The target is a PucR-like helix-turn-helix protein from Streptomyces puniciscabiei, possibly one domain of a longer chain. The binder is a nanobody, numbered sequentially rather than by an antibody scheme.

Target sequence: MTPHLVSLSHPEATVRRDAARAPAPSLGELLQLPRVAAWAEHQFRPLHAPETPSFVLDTLTTWLRLDACIAPTAAALSLSTSAVRKRLSRAESLLQRSLLRPPSAVHDLWLAQRALDFVARNPAPA

Starting nanobody: QVQLVESGGGLVQPGGSLRLSCAASRSIRNIFLVGWYRQAPGKERESVASHTIYNNINYADSVKGRFTISRDNAKNTVYLQMNSLKPEDTAVYYCTTYSLSTRERSWGQGTQVTVSS

Predicted complex (target, then binder):
Amino acid sequence: MTPHLVSLSHPEATVRRDAARAPAPSLGELLQLPRVAAWAEHQFRPLHAPETPSFVLDTLTTWLRLDACIAPTAAALSLSTSAVRKRLSRAESLLQRSLLRPPSAVHDLWLAQRALDFVARNPAPA
Amino acid sequence: QVQLVESGGGLVQPGGSLRLSCAASRSIRNIFLVGWYRQAPGKERESVASHTIYNNINYADSVKGRFTISRDNAKNTVYLQMNSLKPEDTAVYYCTTYSLSTRERSWGQGTQVTVSS
């Protein structure tokens, strides 16, 4: 018996009032959580190994910012589309995850990059 | 601790260009953020440009479209290309790095940029 839990009494007014006054959280607000930042760094960690050329991470992050589109990425980096694909395949090997075929890590990595962007907006003061 | 040495400042006429360089004493390859700040006489130090290792690039509104930050990991150097310079760009420009893992920020000694009207 839960009539009081369902009630009543002011449920709609209270709920509507809180929902109408409080804006829904944005993706940016959710991505700023500290545990999300730690998760985000972890997603890219294999690409930070000293033996890995820095252009692998650079190509991956450029590609993610350009909506995972090869041709714009090639133009932005002054590379052929074949060269971009080779670099992304190298990233796949290092990440042990697919980027170019399903099941793709693209959405995880895109979210991770967005979370790190929010960290960049508010770095610790000097 | 990373030591940072800026160069390329000087006196330039309005509308001119300068390219600032910042040499780092250690690899900046895995440093989360590199950037440029400036401080004009009597004003607080302000962010001018920043570039993260994940290719997030930010500019102050007053310099967007005129300034370009870049980093060259092979040369261990950060650059600021400043075009269409204005007298209000006159300031001491500081190179900075921020390491996310250690939460350490490092600063250079600064280089003077003077845009005479």

The site spans helical target residues from E41 to R65 and Q113 to R121, a loop around P50, and the tail from P123 to A126. All structures are computed, and every outcome comes from comparing predicted interfaces rather than from measurement. Each mutant is built on the baseline, the best design so far.

## Mutant 1: N56H/R105L

If N56H/R105L is tested, it should come out far behind the baseline. In CDR2, N56 rests against target D117, and histidine adds a hydrogen bond to target R65. In CDR3, leucine gives up R105's contact with target A126. Binder R29 and N55 also lose contacts, which may outweigh new bonds to the tail. Neither substitution can be blamed alone.

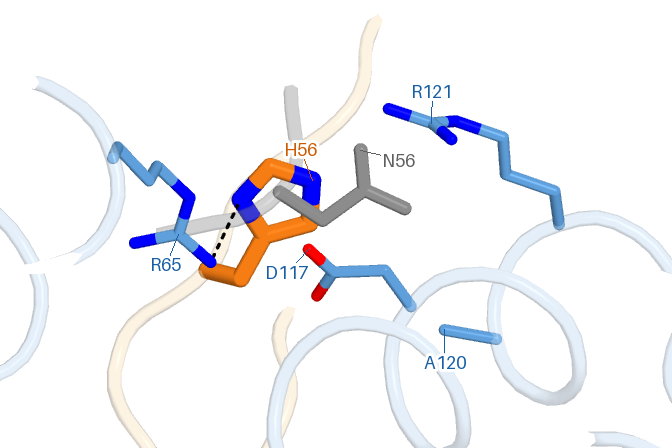
N56H near target R65 and D117, with the old side chain gray, the new one orange and target residues blue. Here and below, any dashes link polar atoms that lie close in one sampled model; the text follows the consensus of the predictions, so the two can differ.

## Mutant 2: R105Y

The R105Y mutant has been compared with the baseline, and its predicted binding is about equivalent. Arginine meets only target A126, whereas tyrosine also lies against P123 and P125 and hydrogen-bonds to the A124 backbone. A ring suits prolines, yet the added contacts bring no clear benefit.

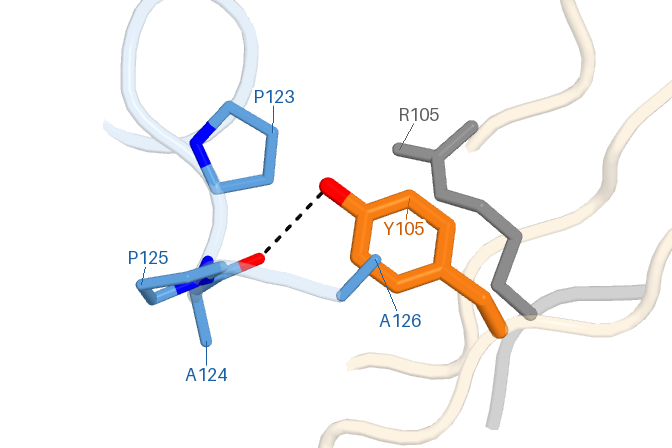
R105Y beside target P123, A124, P125 and A126.

## Mutant 3: N30M/N55Q

N30M/N55Q against the target: no clear predicted effect. Methionine in CDR1 stays against target H48 but loses N30's hydrogen bonds to it. Glutamine in CDR2 keeps bonds to target D58 and R65 while dropping those to T61 and T62. The lost bonds appear dispensable in this combination.

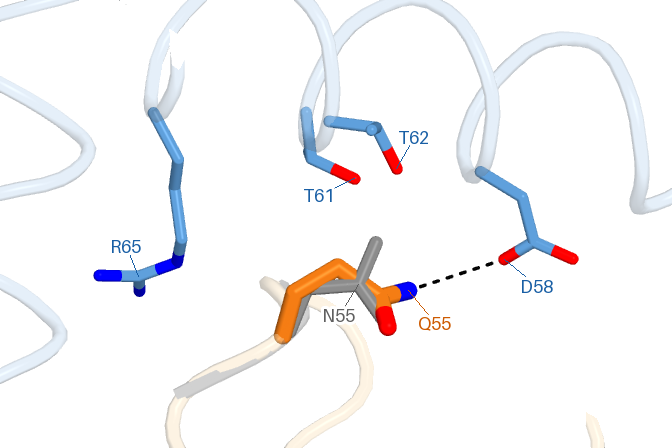
N55Q with target D58, T61, T62 and R65.

## Mutant 4: N56G

So, N56G versus the baseline: the mutant is predicted to bind tighter. Asparagine sits against target D117, while glycine only grazes D117 and R65. Binder N58 gains a hydrogen bond and packing with target R121, though binder R105 leaves A126. Removing the side chain may let CDR2 settle more comfortably. N56G enters the baseline.

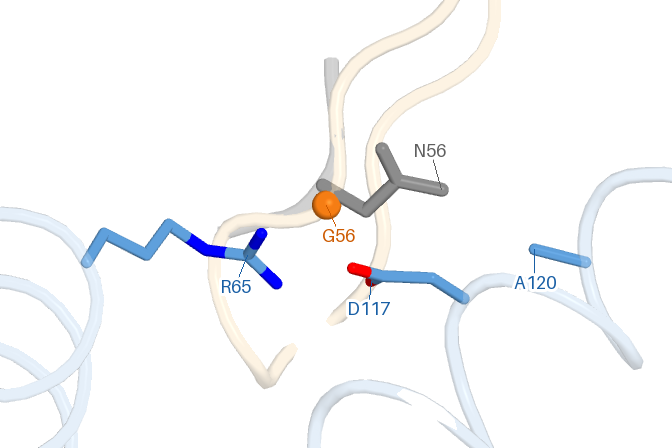
N56G near target R65, D117 and A120.

## Mutant 5: I53L/R105Y

For I53L/R105Y, the computed verdict is neutral. Leucine in CDR2 keeps isoleucine's contact with target H48 and reaches L57. Tyrosine engages the target's tail at P123, A124 and A126, where arginine now only brushes P123. Binder L33 loses target A120, possibly offsetting these additions.

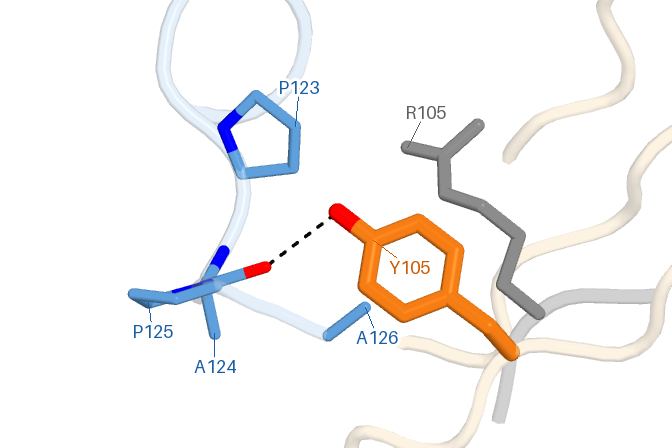
R105Y alongside the target's tail, P123 to A126.

## Mutant 6: R29T/I53N

If R29T/I53N is tested, it is expected to trail the baseline. In CDR1, R29 hydrogen-bonds to the backbone of target A49 and T52 and leans on S54. Threonine, probably too short, holds none of these. Asparagine at 53 still meets target H48, but binder N30 and Y54 lose bonds to that histidine. Losing the arginine is a plausible cause, though it is not isolated.

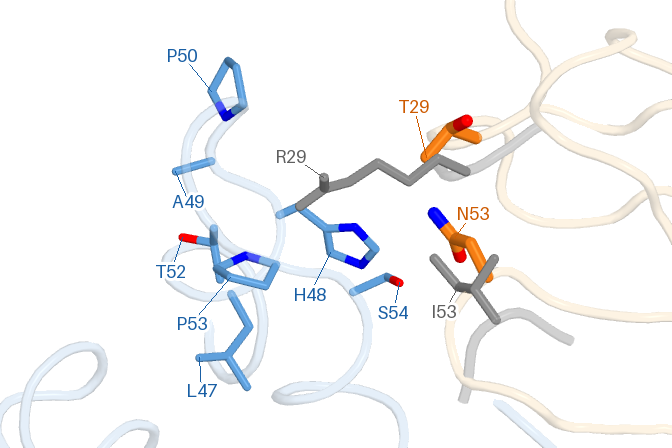
R29T/I53N near target H48, A49, T52 and S54.

## Mutant 7: I53L/R103K

The I53L/R103K mutant is judged about equal to the baseline in predicted binding. Leucine again adds target L57 to the H48 contact, and neither arginine nor lysine at CDR3 position 103 engages the target steadily. Binder N58 loses its packing against target R121. Both conservative substitutions seem tolerated.

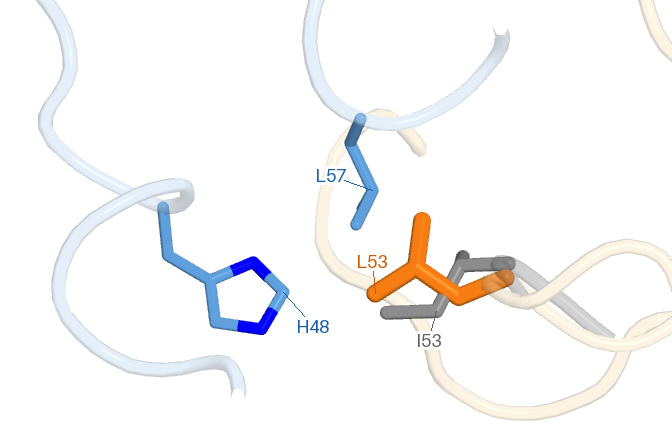
I53L beside target H48 and L57.

## Mutant 8: T52S/R105Y

T52S/R105Y against the target: predicted to be favorable. Binder position 52, in CDR2, only skims target A120 as either threonine or serine. Tyrosine replaces arginine's faint P123 contact with a bond to the target's A124 backbone and packing against A126, and binder Y98 closes on A124. R105Y made no clear difference earlier, so serine may contribute, but its contacts do not show how. Both substitutions are kept.

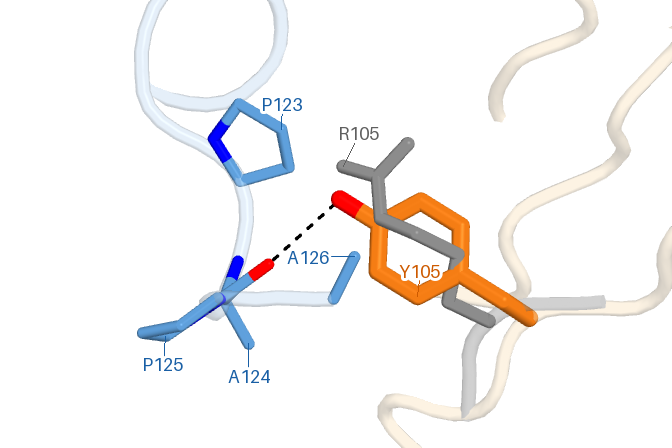
R105Y with target P123 through A126.

## Mutant 9: R29Y/I53Y

So, R29Y/I53Y versus the baseline: modelled binding is far weaker. Y29 keeps target S54 but loses arginine's bonds to the loop backbone. Y53 leaves target H48 for L57, D58 and R65. The nanobody shifts, and binder N55 loses its bonds to target D58 and T61. Either bulky ring could be responsible.

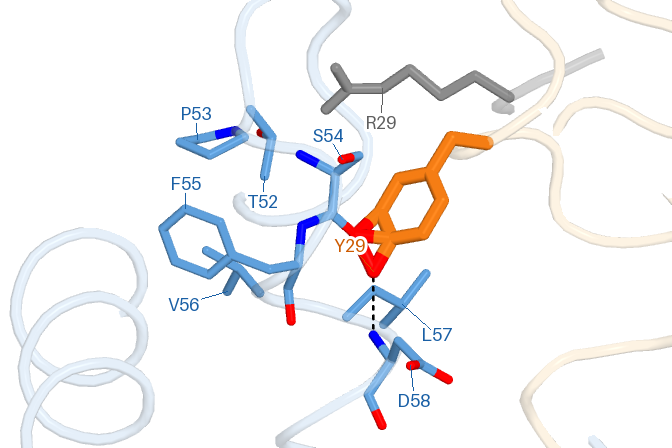
R29Y near target T52, P53 and S54.

## Mutant 10: Y98H

For Y98H, the computed verdict is a large loss. In CDR3, tyrosine lies against target P123 and A124 and hydrogen-bonds to the A124 backbone. Histidine manages only a faint contact with target V119, and contacts in CDR1 and CDR2 rearrange. The smaller, more polar ring probably cannot reach and hold the tail.

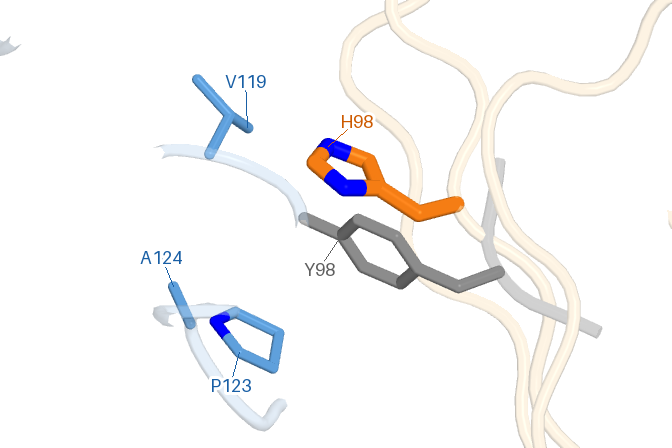
Y98H with target V119, P123 and A124.

## Mutant 11: N30A/Y54S

If N30A/Y54S is tested, it should fall well behind the baseline. No reliable bound arrangement emerges, so new contacts cannot be read. Binder Y54 normally nestles among target F44, H48, L57, T61 and L116, and both it and N30 hydrogen-bond to H48. Since N30 was replaceable in mutant 3, the missing ring is the likelier cause, although alanine is untested alone.

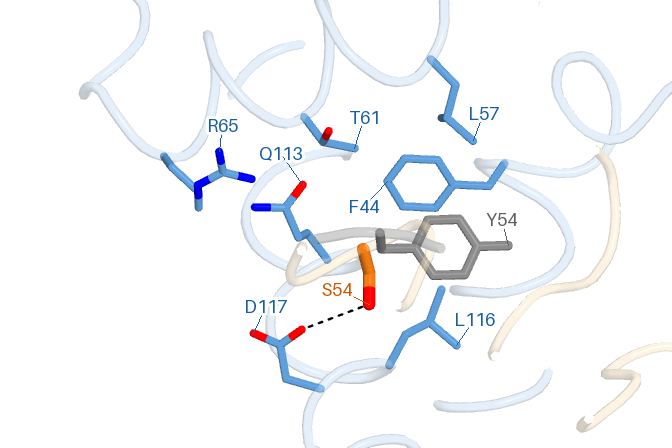
Y54S with target F44, L57, T61 and L116.

## Mutant 12: N55L

The N55L mutant is judged much worse than the baseline in predicted binding. Asparagine hydrogen-bonds to target D58 and T61, and through its backbone to R65. Leucine lies against target L116 and D117 instead, and the nanobody moves, costing binder R29, N30 and Y54 contacts. A branched hydrophobic side chain seems to fit this polar spot poorly.

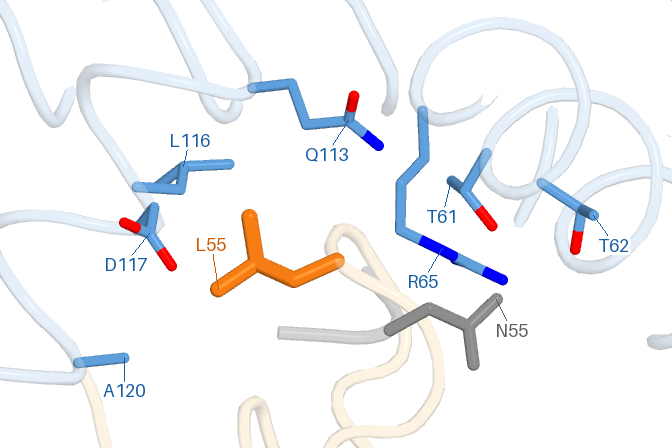
N55L among target T61, R65, L116 and D117.

## Mutant 13: F32H/N55Q

F32H/N55Q against the target: strongly unfavorable in the prediction. The nanobody cannot be placed with any certainty. In the baseline, F32 of CDR1 covers target L116, V119 and A120, while N55 bonds to target D58, T61 and R65. Glutamine was tolerated in mutant 3, so suspicion falls on putting polar histidine against that hydrophobic patch.

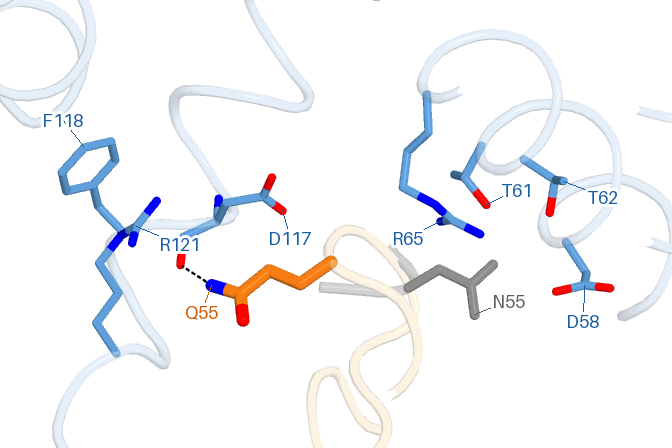
N55Q with target D58, T61, T62 and R65.

## Mutant 14: N55G/S101R

So, N55G/S101R versus the baseline: the mutant is expected to bind tighter. Glycine gives up asparagine's hydrogen bonds and only grazes target R65. Neither serine nor arginine at CDR3 position 101 makes a steady contact, while framework Y37 gains target A126. The contacts do not explain the gain or divide the credit, but they suggest leucine's trouble at 55 went beyond lost bonds. Both substitutions are carried forward.

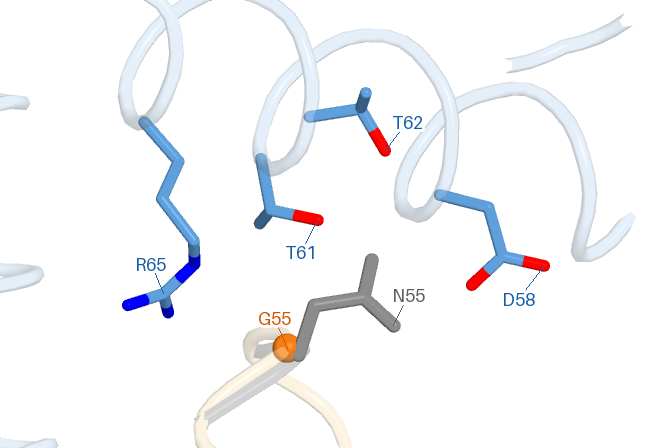
N55G near target D58, T61, T62 and R65.

## Mutant 15: F32V

For F32V, the computed verdict is a heavy loss. Of phenylalanine's partners, target L116, V119 and A120, valine keeps only A120. The nanobody slides, forming bonds to target D117 and R121 while binder L33 and Y37 leave the tail and Y54 loses its packing against target H48. This patch appears to need size as well as hydrophobicity.

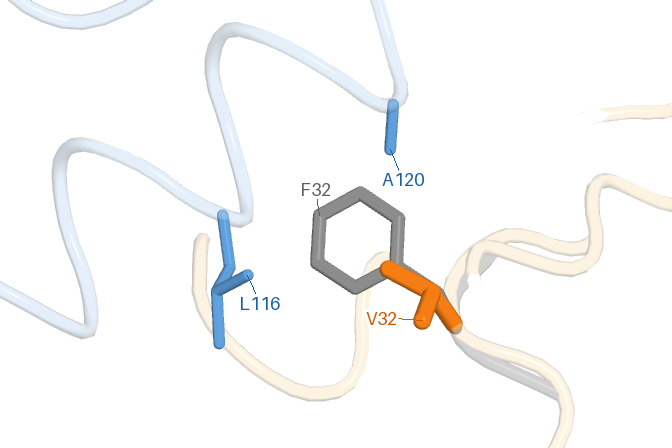
F32V with target L116 and A120, the old binder laid onto the new pose.

## Mutant 16: Y54M/L100M

If Y54M/L100M is tested, it should come out behind the baseline. M54 keeps target F44 and L116 but loses tyrosine's contacts with H48, L57 and T61. In CDR3, M100 retains leucine's partners, target E41 and V119, and adds A37 and L116. That wider reach apparently cannot make up for the ring and hydroxyl, though the effects are not separated.

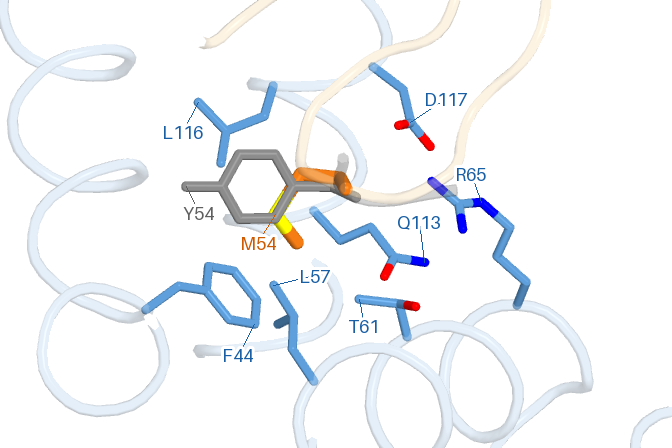
Y54M among target F44, L57, T61 and L116.

## Mutant 17: Y54N/L100T

The Y54N/L100T mutant is judged far worse than the baseline in predicted binding. No dependable complex is obtained. Smaller polar residues replace both Y54, in the pocket by target F44 and L116, and L100, against target E41 and V119. Lost hydrophobic burial is a reasonable explanation, at either position or both.

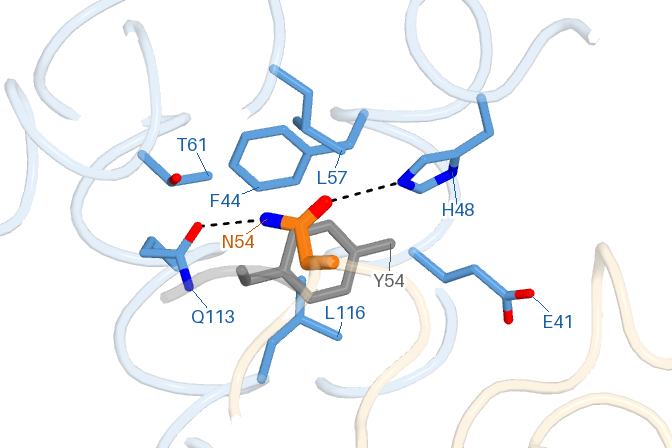
Y54N with target F44, H48, L57 and L116.

## What the predictions favor

The best design is mutant 14, which carries T52S/N55G/N56G/S101R/R105Y. It is predicted to bind far better than the start, with a confidently modelled interface.

Final nanobody: QVQLVESGGGLVQPGGSLRLSCAASRSIRNIFLVGWYRQAPGKERESVASHSIYGGINYADSVKGRFTISRDNAKNTVYLQMNSLKPEDTAVYYCTTYSLRTREYSWGQGTQVTVSS

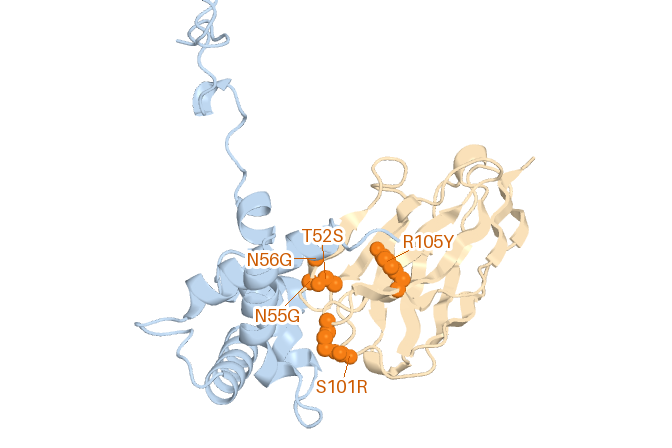
The final complex, with the target pale blue, the binder pale orange and side chains that differ from the start as orange spheres.

The predictions favor large aromatic side chains at three binder positions. F32 covers target L116, V119 and A120, and Y98 holds the tail at P123 and A124. Y54 fills the pocket formed by target F44, H48, L57, T61 and L116, although its replacements all came with a second substitution.

Around this core, the better designs keep a long hydrogen-bond donor, R29, at the target's A49 to T52 loop, along with an aliphatic residue at 53 and leucine at 100. Glycine is favored at binder position 56 and, together with R101, at 55. Tyrosine at 105 suits the tail, but improves the prediction only in the design that also introduces T52S.

Avoid shrinking the aromatic residues or making them more polar, and avoid leucine at 55. Treat replacing R29 or adding bulk at 53 or 56 as risky, since those substitutions fared poorly in pairs. Extra contacts alone are a weak guide on this target, and the predictions favor designs that leave the aromatic core seated.